Our target is a DUF3227 domain-containing protein from a Candidatus Bathyarchaeota archaeon, or possibly one domain of it. The site is largely helical, with exposed aromatic side chains and a lysine.

The target sequence: MTETEELFNNILIEAIDEGLLILSESGREVVYFHLHNFYGLKKEDIPKNLVTFLNCIRKIFGSGAFVIEKSIIRTLYKKIGLEFSEKEEYDFIKCLDALKEHFRKGL

The starting antibody Fv, numbered sequentially along each chain: VH: DVQLVESGGGLVQPGGSRKLSCAASGFTFSDYPMHWVRQAPEMGLEWVAYISEAGDVTYYGDTVKGRFTISRDNPKNTLFLQMTSLRSEDTAMYYCARFDYNSPDYYYGMDYWGQGTSVTVSS VL: NIMLTQSPSSLAVSAGERVTMSCKSTQSLDFSPLGKALLAWYQQKPGQSPKLLIYWASTRYSGVPDRFTGSGSGTDFTLTINSVQPEDLAVYYCHQIRRPWTFGGGTKLEIK

The predicted pose of the binder on its target:
């Protein structure tokens, strides 16, 4: 893992942590419990296991998962200095991959 | 209409191998984590193995770790338990069970079980 | 690993009687963010597979009669059947939800 990739992953962890607050602090803790208890996925390892994270969120919240996904993406855009459009439709994995590539190039 | 049907049990010699299957129907199999649970004759329930929805995360009970492998074929709606190095203590009825933690209730339980398949380890 | 101890191992009662059975955990099962406990109860009738009765220590699963009541927190949990019916003849198991999902040894209920 490159130094740039590690930095992006740390920013992504922060964005996940803050983006999950849309669920309240208790709701965020439920998500982290699910991830660890059923998937062995610690918060620190989410960037390397995004599909598992996304599947867990979608399983727990059903159609409501889109709101959480968008909250994380919005927070990540803000943290890396990009403008977020509330009207665009986002694919969580593709969007994060694109943002990671953008971040890599801007360094 | 949720249905789980185990198969592949039978008589096996100590040190032998056996692969159990669990055929699922009546629900979207790939949306649910699955467990194997066993029950020795006249004994209680013992959790054996867990597998996540996608099949990428597995956990095993201490008594079977290193000898048993849980897997799933989601396109075929089938759960498996590969057993090796079998011992007399592995003699039991083997159940597959669906685990549910979905919103809104977070059931956190094994809400559907198969009828079981019997494995007997005897010389 | 979290161990669960159930007591009594068996009991016999007459139909209509109130039955109480215990499940004790070696570690707290409380999940403080929600104020709930990570414990489930299962019923296994003779010759049948187990069926889920209770989750979150006290929440009845769909279709479970109100005579079944779960209670407790921390390390001490109770399943109560307020007016036992002949069809309640079964072994009852508690089950904890933290990995690695251990079961109690069971309580066998017989009807006189």
């Amino acid at each position: 893992m490159t130094e740039t990739e590690e930095l992006f992953n740390n920013i992504l962890i922060e964005a996940i942590d803050e983006g999950l607050l849309i669920l309240s602090e208790s709701g965020r803790e439920v998500v982290y419990f699910h991830l660890h208890n059923f998937y062995g996925l610690k918060k620190e390892d989410i960037p390397k296991n995004l599909v598992t994270f996304l599947n867990c969120i979608r399983k727990i919240f059903g159609s409501g998962a889109f709101v959480i996904e968008k909250s994380i993406i919005r927070t990540l855009y803000k943290k890396i200095g990009l403008e977020f459009s509330e009207k665009e439709e986002y694919d969580f994995i593709k969007c994060l991959d694109a943002l990671k590539e953008h971040f890599r190039k801007g360094l | 209409d949720v249905q789980l049907v185990e198969s592949g049990g039978g008589l096996v010699q100590p040190g032998g191998s056996r692969k159990l299957s669990c055929a699922a129907s009546g629900f979207t199999f790939s949306d649910y984590p699955m467990h194997w649970v066993r029950q020795a004759p006249e004994m209680g329930l013992e959790w054996v193995a867990y597998i996540s929805e996608a099949g990428d995360v597995t956990y095993y009970g201490d008594t079977v770790k290193g000898r048993f492998t849980i897997s799933r074929d989601n396109p075929k709606n089938t759960l498996f338990l590969q057993m090796t190095s079998l011992r007399s203590e592995d003699t039991a009825m083997y159940y597959c069970a669906r685990f549910d933690y979905n919103s809104p209730d977070y059931y956190y339980g094994m809400d559907y079980w198969g009828q079981g398949t019997s494995v007997t380890v005897s010389s | 690993n979290i161990m669960l101890t159930q007591s009594p191992s068996s009991l016999a009662v007459s139909a209509g009687e109130r039955v109480t059975m215990s499940c004790k955990s070696t570690q707290s099962l409380d999940f403080s963010p929600l104020g709930k406990a990570l414990l489930a109860w299962y019923q296994q009738k003779p010759g049948q597979s187990p069926k889920l009765l209770i989750y979150w220590a006290s929440t009845r699963y769909s279709g479970v009669p109100d005579r079944f009541t779960g209670s407790g927190s921390g390390t001490d949990f109770t399943l109560t059947i307020n007016s036992v019916q002949p069809e309640d003849l079964a072994v009852y198991y508690c089950h904890q939800i933290r990995r690695p999902w251990t079961f109690g040894g069971g309580t066998k209920l017989e009807i006189k």

Every structure and binding effect here is a model's prediction, and none is an experimental finding.

Binder residues are always labelled heavy or light; the rest belong to the target. Initially, the heavy chain gathers around target His34, Phe38, Tyr39 and Lys59, while the light chain covers Val30, Phe33 and Asn37. Each round modifies the incumbent, the best design so far.

## Round 1

We begin with heavy Tyr108Arg/light Phe31Val, and the result is a far looser predicted binder than the starting design, which stays. Heavy Tyr108 hydrogen-bonds to target His34 and lies against His34 and Phe38; light Phe31 covers Val30 and Phe33. The variant cannot be placed reliably, so its contacts are unknown. Removing two rings from hydrophobic surfaces is a plausible cause.

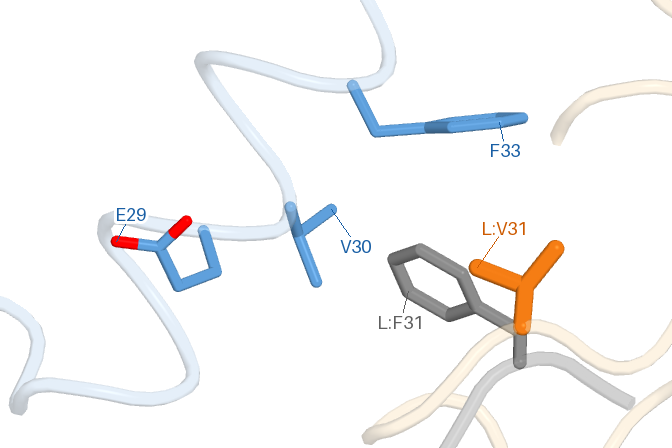
Light Phe31Val near target Glu29, Val30 and Phe33, with the old side chain gray, the new one orange and target residues blue. The close-ups each come from a single predicted structure, whose polar contacts are dashed; the description keeps to bonds found in a majority of the models.

## Round 2

Next comes heavy Tyr59Phe/Ser103Phe: predicted binding improves greatly. Heavy position 59 trades a hydrogen bond to the backbone of target Gly40 for packing against Tyr39 and Gly40. Heavy position 103 trades one to the Ile60 backbone for contact with Phe61. Burying nonpolar surface may be worth more here than those bonds, though we cannot divide the credit. Both replacements carry forward.

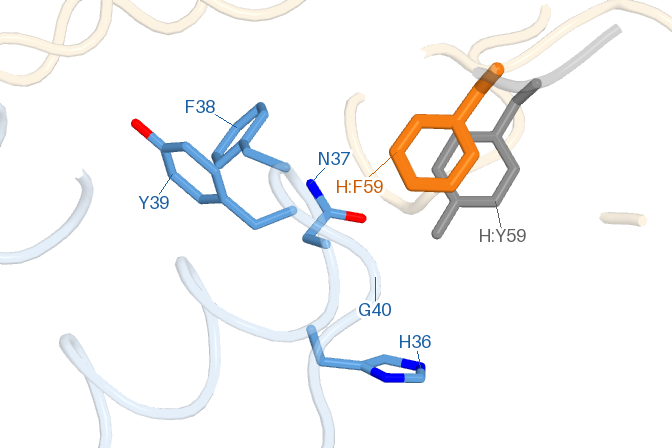
Heavy Tyr59Phe beside target Phe38, Tyr39 and Gly40.

## Round 3

Heavy Asp56Pro/Val57Ile seems not to matter for predicted binding. Heavy Asp56 only grazes target Thr52 in this incumbent, so proline's lack of a lasting contact probably costs little. Heavy Ile57 rests on Tyr39 as valine does. Elsewhere, heavy Tyr107 takes over the hydrogen bond to His34 from heavy Tyr108, among other shifts. The incumbent stays.

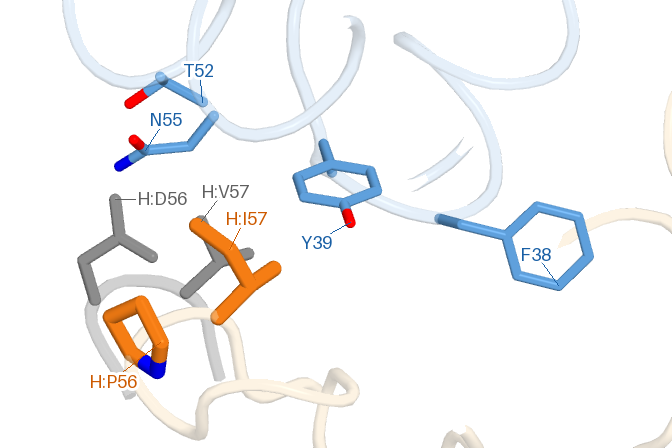
Heavy Asp56Pro/Val57Ile near target Tyr39, Thr52 and Asn55.

## Round 4

Heavy Tyr50Phe/Glu53Arg is likely, by prediction, to be highly detrimental to binding, and is dropped. Heavy Phe50 still meets target Phe38 but lacks the hydroxyl that bonds to its backbone. Heavy Glu53 hydrogen-bonds to Tyr39 and lies against Lys59, whereas arginine hardly reaches either. Heavy Tyr101 also loses its bond to Tyr39. Putting a positive charge beside a lysine is a reasonable suspect.

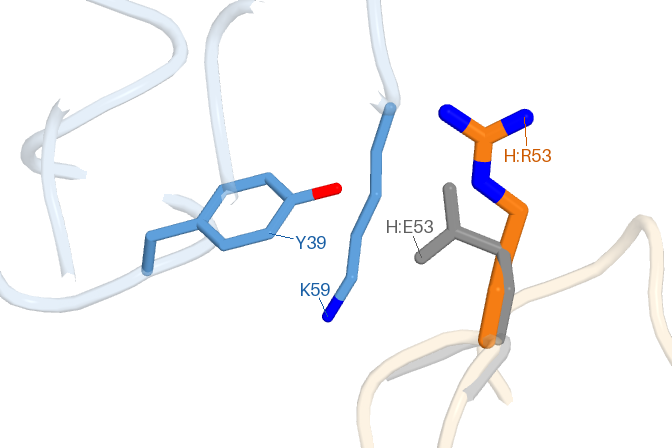
Heavy Glu53Arg with target Tyr39 and Lys59, the old binder overlaid on the new pose.

## Round 5

Now we evaluate heavy Asn102Ser/light Leu38Ile, and obtain a tighter predicted binder. Heavy position 102 goes from hydrogen bonding with target Lys59 to simply resting against it. Light position 38 loses its contact with Phe33, but light Ile97 picks that ring up, and light Pro33 gains Val30. The benefit may come from the loops settling differently, since neither replaced residue gains a partner. This becomes the incumbent.

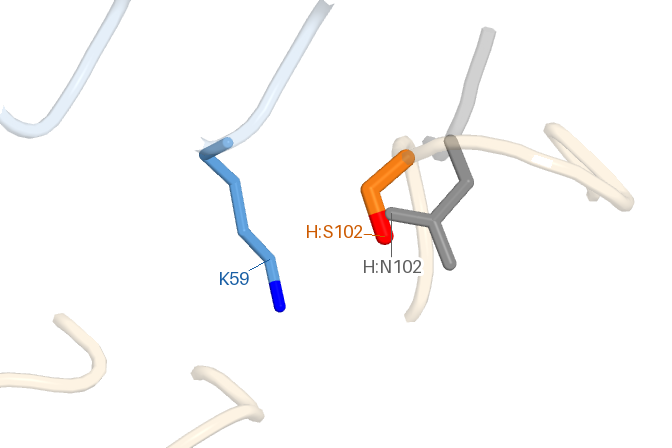
Heavy Asn102Ser beside target Lys59.

## Round 6

Here is heavy Val57Leu/Tyr108Phe: computed binding worsens sharply, and we keep the incumbent. Heavy Leu57 maintains contact with target Tyr39. Heavy Phe108, however, loses both the hydrogen bond to His34 and the packing on His34 and Phe38. The hydroxyl may hold that ring in place, although leucine's different shape could contribute to the loss.

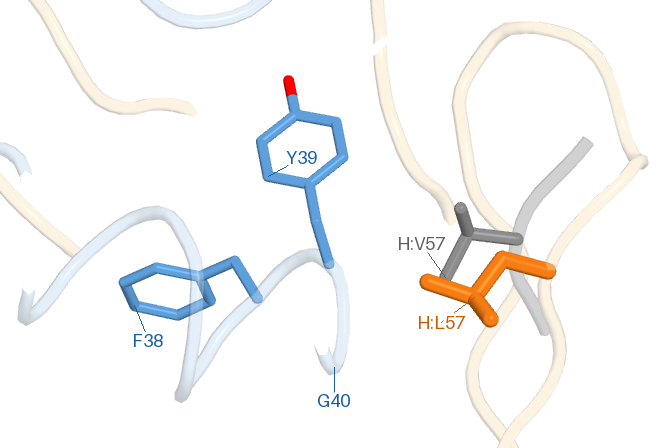
Heavy Val57Leu near target Phe38, Tyr39 and Gly40.

## Round 7

Heavy Tyr50Leu/light Phe31Leu seems to hurt binding in the model, and is set aside. Heavy Leu50 gives up the backbone bond to target Phe38 and scarcely touches it; heavy Tyr101 loses Phe38 too. Light Leu31 keeps Phe33 but loses Val30. Leucine is hydrophobic, but apparently lacks the reach and flat face of these rings.

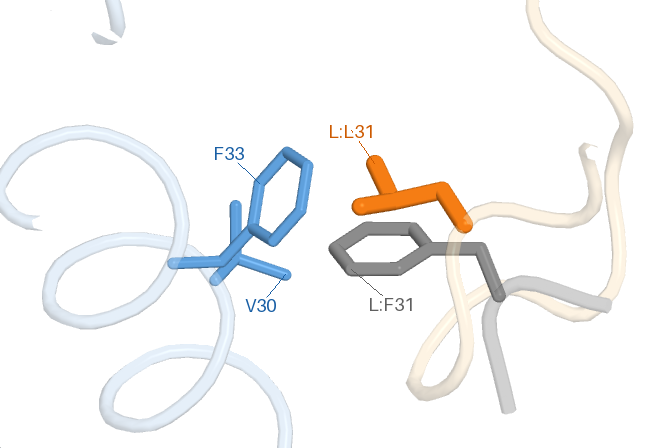
Light Phe31Leu beside target Val30 and Phe33.

## Round 8

Heavy Phe59Tyr/Tyr101Thr is expected to be very detrimental to binding, so the incumbent stands. No trustworthy pose emerges. The first replacement restores a tyrosine that the starting interface accommodates. The second removes a ring spanning target His34, Phe38, Tyr39 and Lys59. Threonine is too short to bridge that space, making it the likelier cause.

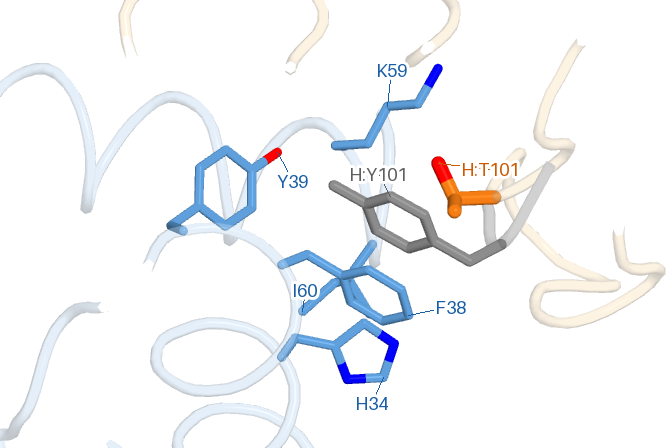
Heavy Tyr101Thr among target His34, Phe38, Tyr39, Lys59 and Ile60, the variant overlaid on the earlier pose.

## Round 9

We turn to heavy Tyr106Ile/light Pro33Lys, which gives a looser predicted binder and is not kept. Heavy Tyr106 hydrogen-bonds to the backbone of target Ile60, which isoleucine's side chain cannot do. Light Pro33 nestles against Ser26, Glu29 and Val30, whereas lysine merely brushes Ser26 and forms no salt bridge with Glu29. Proline's compact, rigid shape may suit this helix better.

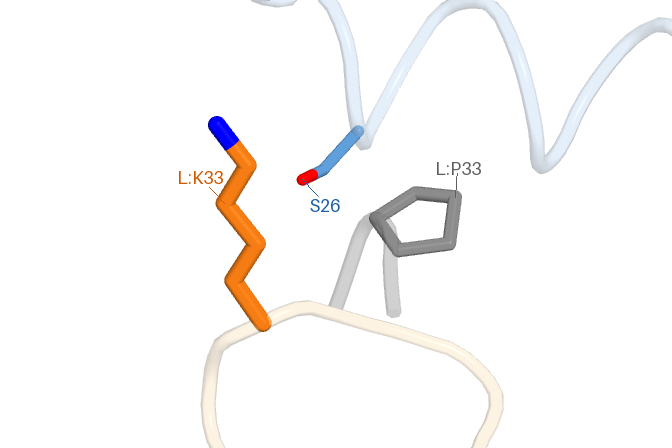
Light Pro33Lys near target Ser26, the old binder overlaid on the new pose.

## Round 10

For heavy Phe103Asn/light Ser32Gly, modelled binding worsens greatly, and the incumbent remains. Heavy Phe103 only skims target Lys59 and Ile60 here, and light Ser32 skims Glu29. Neither successor holds a contact, and light Pro33 loses Val30. These small changes hardly explain so large a drop; altered loop shape or flexibility is one possibility.

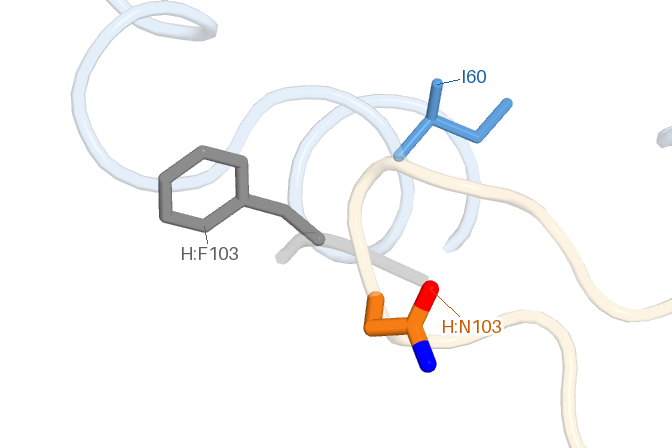
Heavy Phe103Asn near target Ile60.

## Round 11

Heavy Ser52Thr/Tyr101Phe seems to help predicted binding. Heavy Thr52, like serine, sits against target Tyr39. Heavy Phe101 surrenders the hydrogen bond to Tyr39 but keeps all its packing partners and adds Ile60. Heavy Asp100 also gains a salt bridge with Lys59. I infer that heavy position 101 needs its ring more than its hydroxyl, though either replacement could supply the gain. Both carry forward.

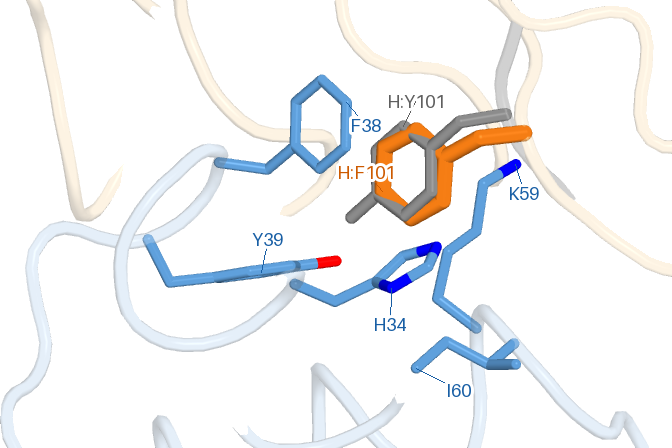
Heavy Tyr101Phe among target His34, Phe38, Tyr39, Lys59 and Ile60.

## Round 12

Heavy Tyr50Phe/light Ile97Val is likely neutral for computed binding, leaving the incumbent in place. Heavy Phe50 again keeps its packing on target Phe38 without the hydrogen bond. Light Val97 shifts from Phe33 to Phe38 and preserves its backbone bond to Asn37. The heavy Tyr50 hydroxyl thus looks dispensable, which strengthens our suspicion of heavy Glu53Arg in round 4.

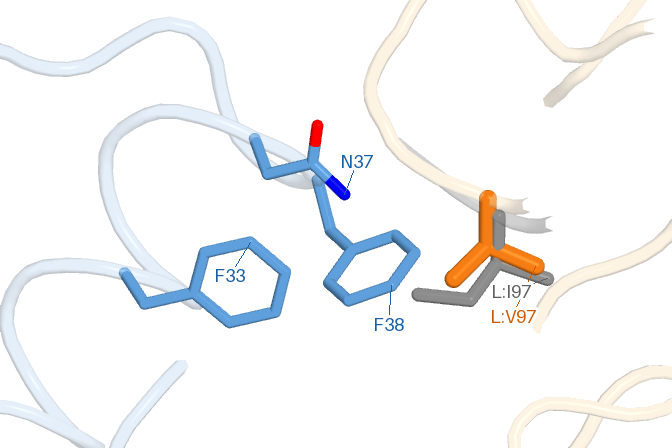
Light Ile97Val near target Phe33, Asn37 and Phe38.

## Round 13

With heavy Asp56Asn/Phe99Tyr, the predicted binder is about as tight as the incumbent, which we retain. Heavy Asn56 hydrogen-bonds to target Thr52 just as aspartate does, suggesting the charge is unnecessary. Heavy Tyr99 keeps the ring contact with Phe38, and its hydroxyl finds no target partner.

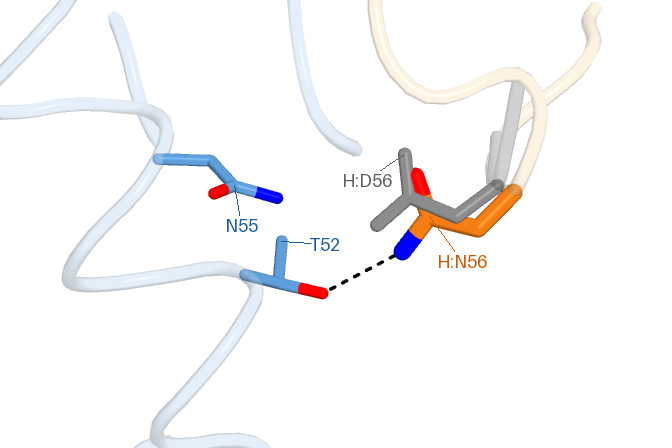
Heavy Asp56Asn beside target Thr52 and Asn55.

## Round 14

Consider heavy Val57Ile/light Arg98His: predicted binding holds. Heavy Ile57 again rests on target Tyr39, and light His98 lies against Phe33 as arginine does. Both side chains at light position 98 offer a flat group to that ring, which may explain the tolerance. The incumbent stays.

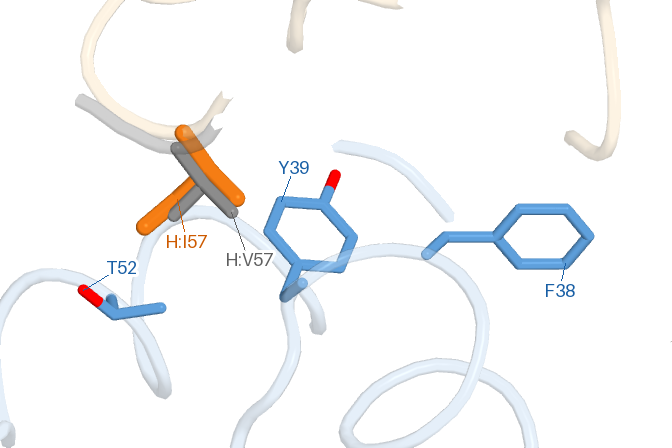
Heavy Val57Ile near target Phe38, Tyr39 and Thr52.

## What the target wants

The best design comes from round 11 and is predicted to bind far better than the start. It carries heavy Ser52Thr/Tyr59Phe/Tyr101Phe/Asn102Ser/Ser103Phe and light Leu38Ile.

Its sequence: VH: DVQLVESGGGLVQPGGSRKLSCAASGFTFSDYPMHWVRQAPEMGLEWVAYITEAGDVTFYGDTVKGRFTISRDNPKNTLFLQMTSLRSEDTAMYYCARFDFSFPDYYYGMDYWGQGTSVTVSS VL: NIMLTQSPSSLAVSAGERVTMSCKSTQSLDFSPLGKAILAWYQQKPGQSPKLLIYWASTRYSGVPDRFTGSGSGTDFTLTINSVQPEDLAVYYCHQIRRPWTFGGGTKLEIK

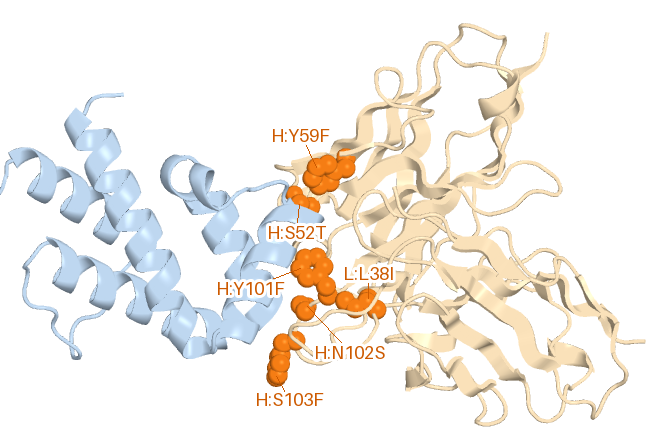
The final complex, with the target pale blue, the binder pale orange and side chains that differ from the start as orange spheres.

Because the replacements come in pairs, lessons about single positions are inferences. The predictions favor aromatic rings around target His34, Phe38 and Tyr39: phenylalanine at heavy 59 and 101, tyrosine at heavy 108, and either at heavy 50 and 99. Near Lys59 they favor the acidic heavy Glu53 and Asp100. Toward Ile60, they favor heavy Phe103 and the hydrogen-bonding heavy Tyr106. On the light chain, Phe31 and Pro33 suit the patch around target Val30, while light Ile97 and Arg99 bond to Asn37.

Heavy 56 looks tolerant, and heavy 57, light 97 and light 98 accept some modest changes. The predictions argue against shrinking the central rings, placing a positive charge beside target Lys59, or removing the hydroxyl from heavy Tyr108.